A tryptophan on a helix of the target, a bacterial TipAS antibiotic-recognition domain-containing protein, meets both the framework and the CDR3 loop of the nanobody studied here. All structures and binding effects below are predictions; nothing has been measured.

Target sequence: MNFEKEVKERWGNTEAYAEFNEKTKDYSKERFADINAGLEYIFRDFAELMQSGAEPISAEAQALVKKLQEYITENYYTCTDEILKGLGQMYVADDRLKDNIDKYADGTAEFVSKAIRIYCE

Starting nanobody: ELQLVESGGGLVQAGGSLTVSCAASGRLDSNFVMGWSRQAPGKERELVAVITSNGITNYADTVKGRFTISRDNAKNTLYLQMNSLKPEDTAMYYCAAINLLVGVPAYWGQGTQVTVSG

Predicted starting complex, target first:
């Protein structure tokens, strides 16, 4: 994946970026911090679920993907299945992002990416 | 808790140069990249430049070749060197941290005003 091109497309002219700007234009710094913390808790929940022995196809994993999609939609921008699929691909394609997601447990990024792919098929 | 404070804005003549700075305090996870956005009066915020922690940069076409983003990791400070300034570059310039988990900015500073006259 061309990381530089993907960053430009996400930050420049995407409909999601425009929607994000409009939705969040009046958010306080504190509200942003809370929203970002909530997002990180979802990734922690993925790691805990993986460590419990659940598979990406399991009902529990799929419910957590749905929770992620709804969280992004409510707090950032409308996260379609197409956008969500792209995010899941990004989580394992960028080593720095993968390593950050894996801070909760090794393999979390791969687990999330697989669960998202199943969800979006 | 991440805080971003911009400085270095001001009034400059067209064709001139100006460097704005962003001091970051607090923890910035590796799932963030730093960048500069700007908002001109009556316009939406525009992402101007981004830089990753390993130095990969990207610029909006409107500023490519004129602006240079750089980062001093030891000082935890982000810079935007703006050359050949045009009146169209007049805007509030915001330092931003972009959350790669969702692909949009998650934190902004208060901004620093750049006004290009002439």
């Amino acid at each position: 994946m061309n990381f530089e091109k993907e960053v430009k497309e996400r930050w420049g002219n995407t409909e999601a970026y425009a929607e994000f700007n409009e939705k969040t234009k009046d958010y306080s710094k504190e509200r942003f911090a809370d929203i970002n913390a909530g997002l990180e808790y979802i990734f922690r929940d993925f790691a805990e679920l993986m460590q419990s022995g659940a598979e990406p196809i399991s009902a529990e994993a799929q419910a957590l993907v749905k929770k992620l999609q709804e969280y992004i939609t409510e707090n950032y921008y409308t996260c379609t299945d197409e956008i969500l699929k792209g995010l899941g691909q990004m989580y394992v394609a960028d080593d720095r992002l993968k390593d950050n997601i894996d801070k909760y447990a090794d393999g979390t990024a791969e687990f999330v990416s697989k669960a998202i792919r199943i969800y979006c098929e | 808790e991440l805080q971003l404070v911009e400085s270095g804005g001001g009034l400059v003549q067209a064709g001139g140069s100006l460097t704005v700075s962003c001091a970051a305090s607090g923890r910035l996870d590796s799932n963030f990249v730093m960048g500069w956005s700007r908002q001109a009066p009556g316009k939406e915020r525009e992402l101007v430049a981004v830089i990753t922690s390993n130095g990969i940069t990207n610029y909006a076409d409107t500023v490519k070749g004129r602006f240079t983003i750089s980062r001093d990791n030891a000082k935890n400070t982000l810079y935007l060197q703006m050359n050949s300034l045009k009146p169209e570059d007049t805007a509030m310039y915001y330092c931003a941290a972009i959350n790669l988990l969702v692909g949009v900015p998650a934190y902004w500073g208060q901004g620093t005003q750049v006004t290009v006259s002439g």

That tryptophan is target W11. Elsewhere, binder L101 and V102 rest against hydrophobic target residues, including L39, F43 and I72. Every edit is in the binder, and each variant is built from and compared with the reference, the best design so far, initially the starting nanobody.

## Variant 1

Problem: What do L100→T and A106→Y, both in CDR3, do?

Solution: Computed binding holds level, and the reference stays. Binder T100 keeps the contact with target L97 and adds a backbone hydrogen bond to target R10. The tyrosine lies against target F32 and N36, which alanine only grazes, yet the pair brings no net gain.

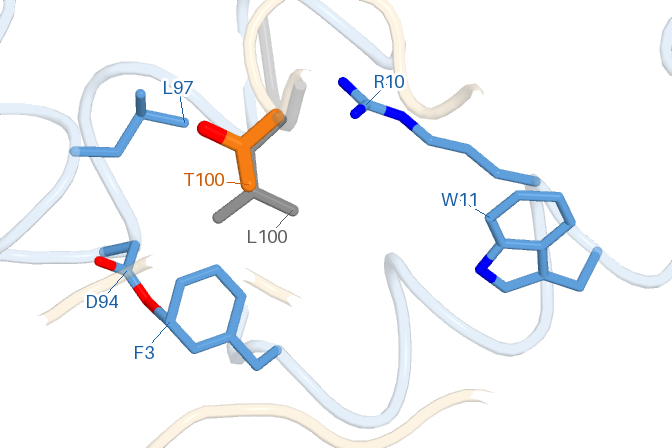
L100→T near target R10 and L97, with the old side chain gray, the new one orange and target residues blue. In every panel, a dashed line is a polar contact in that particular model; the text goes by what most predictions agree on, which may be fewer bonds.

## Variant 2

Problem: How does A106→T fare alone?

Solution: Predicted affinity increases greatly, making this the reference. Threonine fits against target F32 and N36 and hydrogen-bonds to the latter, as binder N99 now does too. A small side chain with a hydroxyl seems well matched to this partly aromatic, partly polar patch.

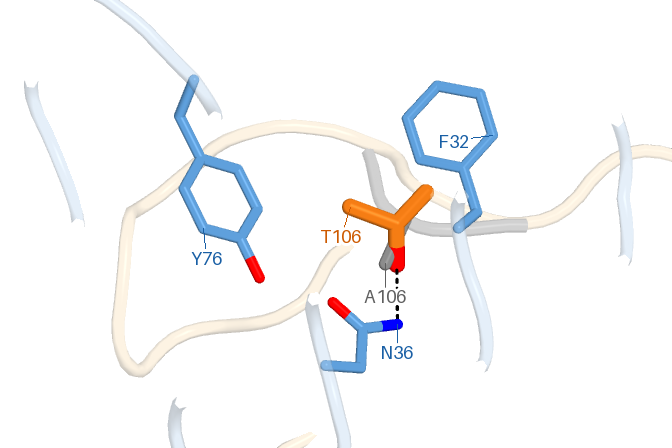
A106→T beside target F32, N36 and Y76.

## Variant 3

Problem: What follows from I56→V in CDR2 with L101→D in CDR3?

Solution: Computed binding goes down sharply, so neither is kept. Valine still meets target E4. Aspartate retains the backbone bond to target Y91 but loses leucine's packing with target L39, F43, Y91, L97 and I101, and the binder shifts. Placing a negative charge in this oily pocket, near target E40, is the likelier cause.

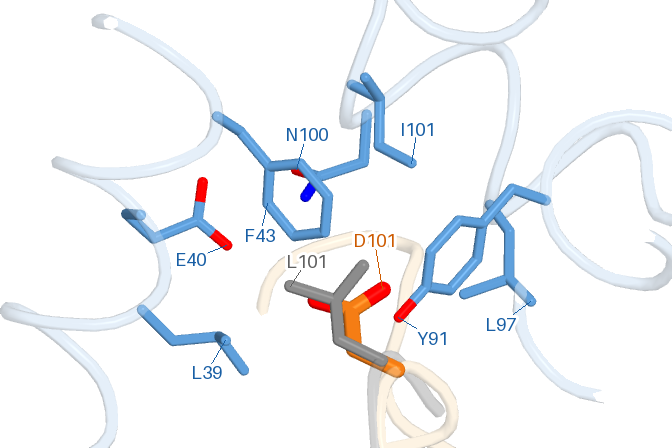
L101→D among target L39, E40, F43 and Y91.

## Variant 4

Problem: What happens with I56→H and T106→Y?

Solution: Predicted affinity decreases steeply, and the reference stands. Histidine leaves target E4 and only brushes target M1. Tyrosine covers target F32 and N36 but lacks threonine's hydrogen bond. Either loss could contribute.

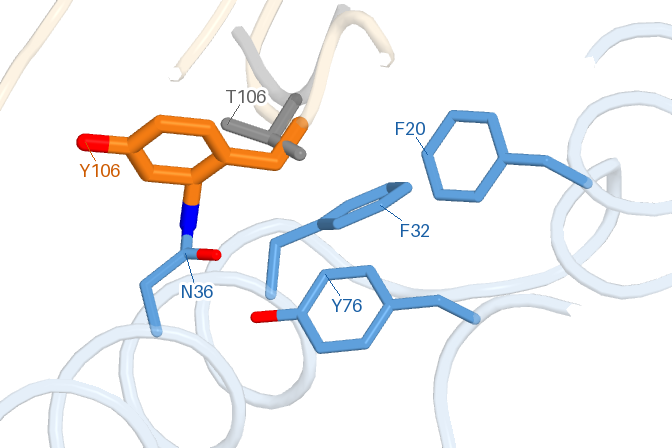
T106→Y with target F20, F32 and N36.

## Variant 5

Problem: How do S53→N in CDR2 and T106→A compare with the reference?

Solution: Computed binding goes down, and both are dropped. Asparagine touches target R96 without serine's hydrogen bond. Alanine hardly reaches target F32 or N36, and the latter loses its bonds to binder positions 99 and 106, reversing the contacts gained in variant 2.

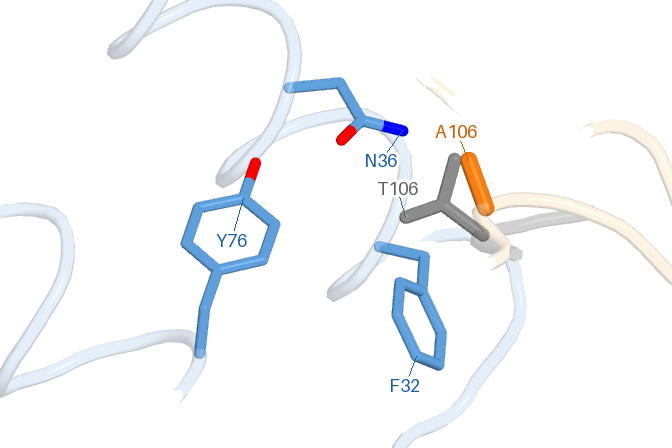
T106→A near target F32 and N36.

## Variant 6

Problem: What is the effect of two CDR2 serines, N54→S and I56→S?

Solution: Predicted affinity is about the same, so neither carries forward. Binder position 54 has no lasting target contact either way. Binder S56 hydrogen-bonds to target E4, while binder T52 and N58 now lean on that glutamate, perhaps replacing isoleucine's packing.

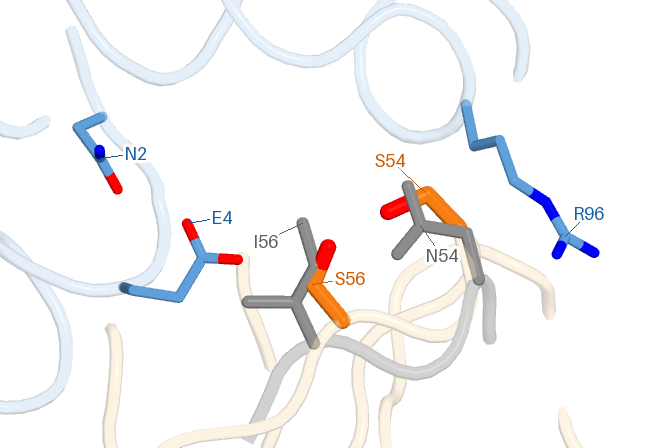
N54→S and I56→S with target N2, E4 and R96.

## Variant 7

Problem: What does P105→G do in CDR3?

Solution: Computed binding goes down, so proline stays. Its ring rests on target Y17, whereas glycine merely skims target F20. Lost packing and a more flexible loop may outweigh a new contact between binder T106 and that phenylalanine.

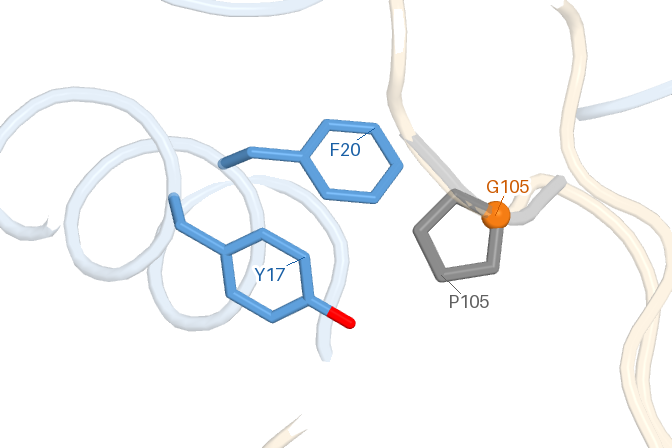
P105→G beside target Y17 and F20.

## Variant 8

Problem: What comes of N58→Y in CDR2 together with L100→M?

Solution: Predicted affinity increases, and both edits enter the reference. Tyrosine contacts target V7 and K8, where asparagine meets target K8 and W11. Methionine keeps leucine's contacts with target F3 and L97 and also reaches target M90. Binder G103 gains a backbone bond to target W11. Broader nonpolar contact may explain the gain, but neither edit is isolated.

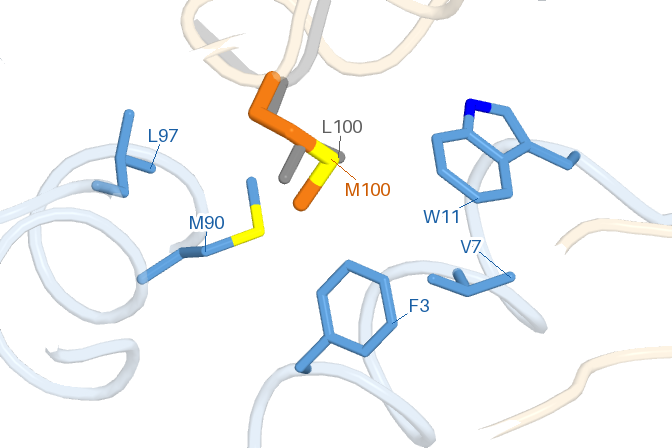
L100→M among target F3, M90 and L97.

## Variant 9

Problem: How do the CDR3 edits N99→L and G103→Q fare?

Solution: Computed binding is essentially unchanged, as is the reference. Leucine touches target N36 but gives up asparagine's hydrogen bond. Glutamine adds packing with target R10 and W11 and a hydrogen bond to the arginine. The effects may cancel, or both may be small.

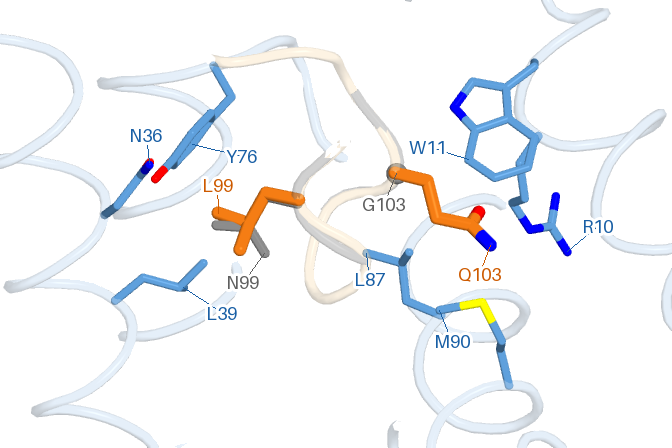
N99→L and G103→Q with target R10, W11 and N36.

## Variant 10

Problem: What about G103→N by itself?

Solution: Predicted affinity holds steady, and glycine remains. Asparagine preserves the backbone bond to target W11 and adds contact with target R10, while binder L47 and S53 lose hydrogen bonds. There appears to be room for a side chain here.

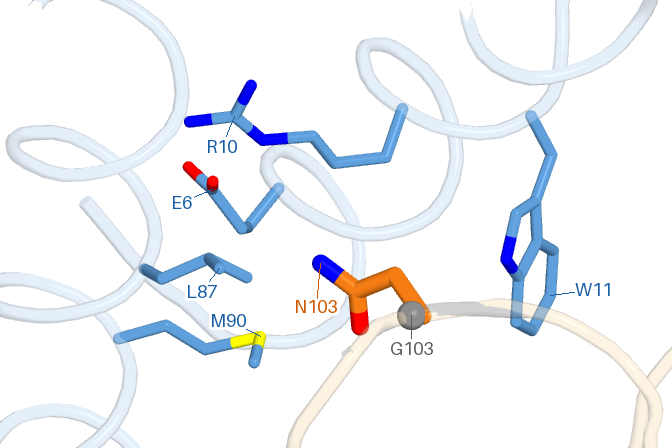
G103→N near target R10 and W11.

## Variant 11

Problem: What results from S30→A in CDR1 with T106→V?

Solution: Computed binding goes down, and the pair is set aside. Alanine trades a hydrogen bond to target N100 for simple packing. Valine, shaped like threonine but without its hydroxyl, keeps target F32 and loses target N36. That suggests the hydroxyl matters, though the two edits are not separated.

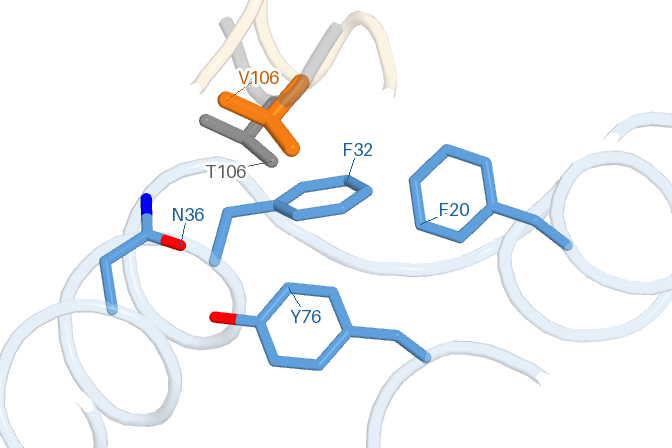
T106→V beside target F32 and N36.

## Variant 12

Problem: How does the design respond to V102→K in CDR3?

Solution: Predicted affinity decreases greatly, so valine is retained. It nestles against target L39, I72 and Y76, with a backbone bond to target Y77. A long, charged lysine probably suits this pocket poorly, but the variant cannot be placed reliably, leaving its contacts unknown.

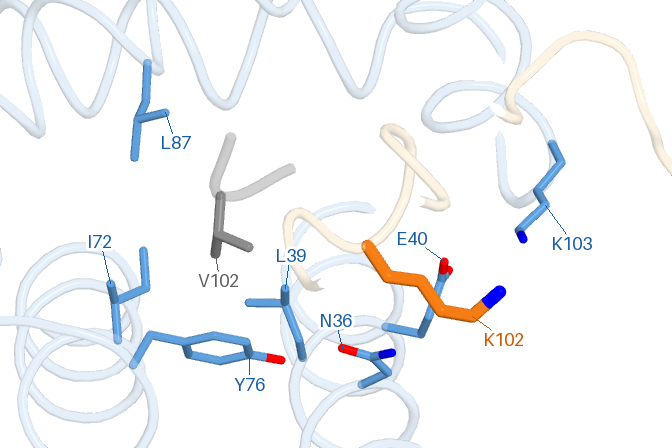
V102→K laid onto the reference's pose, with target L39, I72 and Y76.

## Variant 13

Problem: Where does G103→T leave the design?

Solution: Computed binding stays about level, and the edit is not adopted. Threonine keeps the backbone bond to target W11 and reaches target R10 and M90, without evident benefit.

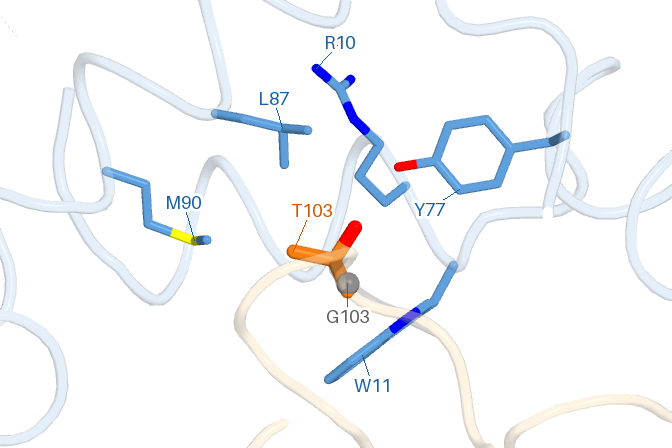
G103→T with target R10, W11 and M90.

## Variant 14

Problem: What do N31→H in CDR1 and I98→F in CDR3 do together?

Solution: Predicted affinity decreases, and neither is kept. Histidine preserves the hydrogen bond to target E40 and adds one to target N100. Phenylalanine reaches target W11, where this reference's isoleucine has no stable contact. Binder L47 and V104 lose interactions with target Y17, but the contacts do not clearly explain the decline.

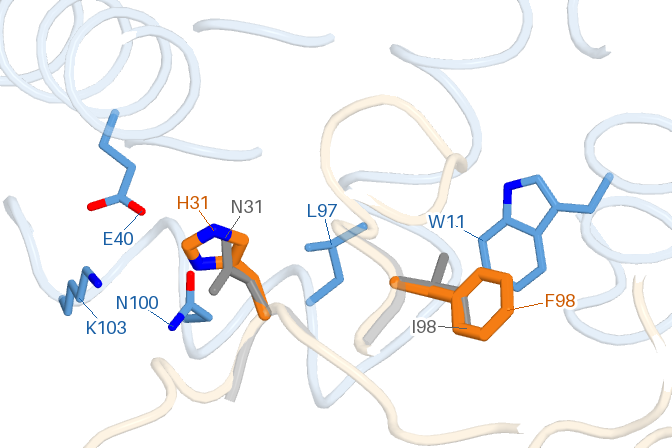
N31→H and I98→F with target W11, E40 and N100.

## Variant 15

Problem: What happens with Y58→V?

Solution: Computed binding is much the same, and tyrosine stays. Valine maintains contact with target V7 and K8 and adds target E4 and W11, so an aromatic ring seems unnecessary here.

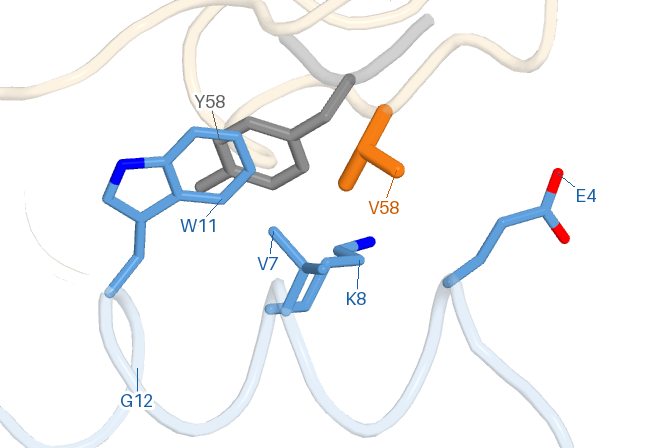
Y58→V beside target E4, V7, K8 and W11.

## Variant 16

Problem: How does T106→I compare with the reference?

Solution: Predicted affinity decreases sharply, so threonine remains. Isoleucine touches target F20 as well as target F32 and N36, but its side chain cannot hydrogen-bond. Binder N31 also loses its bond to target E40. This single edit suggests that extra nonpolar bulk cannot replace the hydroxyl.

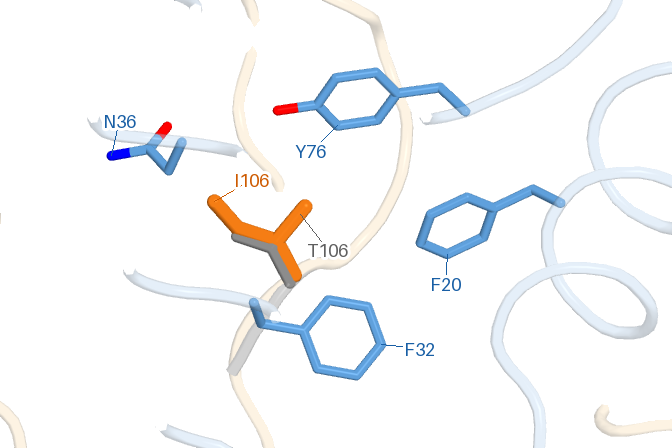
T106→I among target F20, F32 and N36.

## Variant 17

Problem: What follows from pairing S30→A with G103→M?

Solution: Computed binding goes up, and this becomes the reference. Alanine again touches target N100 without a hydrogen bond. Methionine keeps the backbone bond to target W11 and spreads across target V7, R10, W11, L87 and M90. It plausibly fills a hydrophobic space better than glutamine, asparagine or threonine, although neither edit is tested alone.

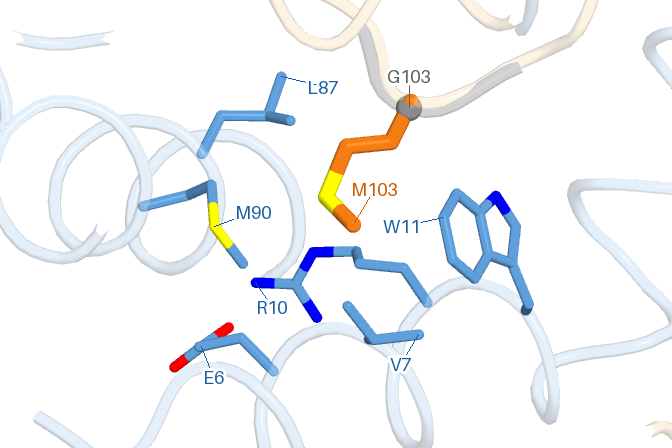
G103→M among target V7, R10, W11, L87 and M90.

## Variant 18

Problem: What is the effect of A30→I with S53→T?

Solution: Predicted affinity decreases, leaving the reference in place. Isoleucine meets target N100 as alanine does, and threonine adds a hydrogen bond to the existing contact with target R96. These contacts do not account for the loss.

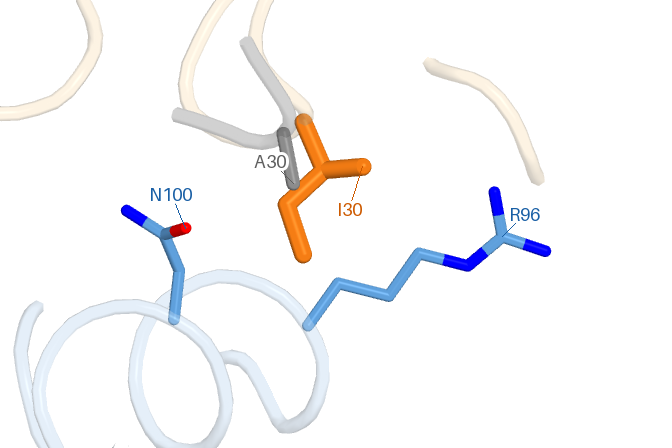
A30→I near target R96 and N100.

## Variant 19

Problem: How do M100→F and P105→W fare?

Solution: Computed binding goes down a long way, and both are discarded. Phenylalanine keeps target L97 but exchanges target W11 for target F3. Tryptophan stays on target Y17 and adds a hydrogen bond, while binder A30, R45 and L47 lose contacts. The larger rings may disturb the fit elsewhere.

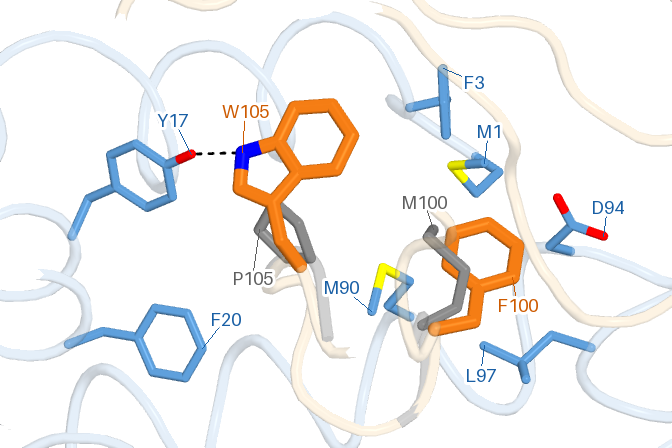
M100→F and P105→W with target F3, Y17 and L97.

## What this target wants

The best design is variant 17, which carries S30→A, N58→Y, L100→M, G103→M and A106→T. Its predicted affinity is far above the start's, and its interface is modelled with confidence.

Final nanobody: ELQLVESGGGLVQAGGSLTVSCAASGRLDANFVMGWSRQAPGKERELVAVITSNGITYYADTVKGRFTISRDNAKNTLYLQMNSLKPEDTAMYYCAAINMLVMVPTYWGQGTQVTVSG

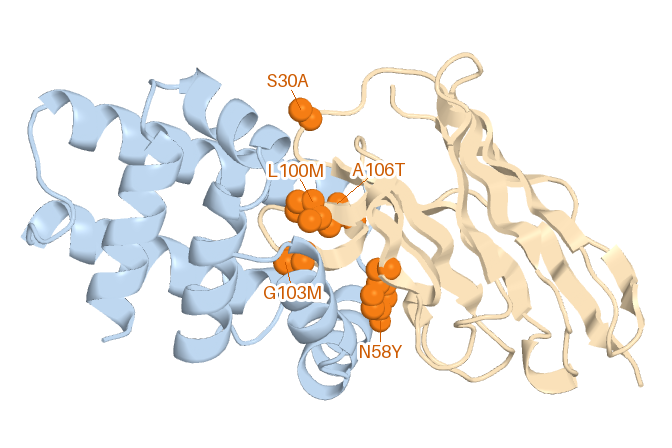
The final complex, with the target pale blue, the binder pale orange and side chains that differ from the start as orange spheres.

The predictions favor an interface carried by a largely hydrophobic CDR3. Binder L101 and V102 occupy the nonpolar surface around target L39, with backbone bonds to target Y91 and Y77. Flexible methionines suit binder positions 100 and 103 near target W11, though each arrives with another edit. Proline is preferred at binder 105, against target Y17. The clearest single gain is threonine at binder 106, compact against target F32 and able to hydrogen-bond to target N36. Binder positions 54, 56 and 58 appear to allow some variety.

The predictions also favor avoiding charge at binder 101 and 102, glycine at 105, paired aromatic rings at 100 and 105, and bulky or purely nonpolar side chains at 106. Added contacts alone do not ensure that computed binding goes up.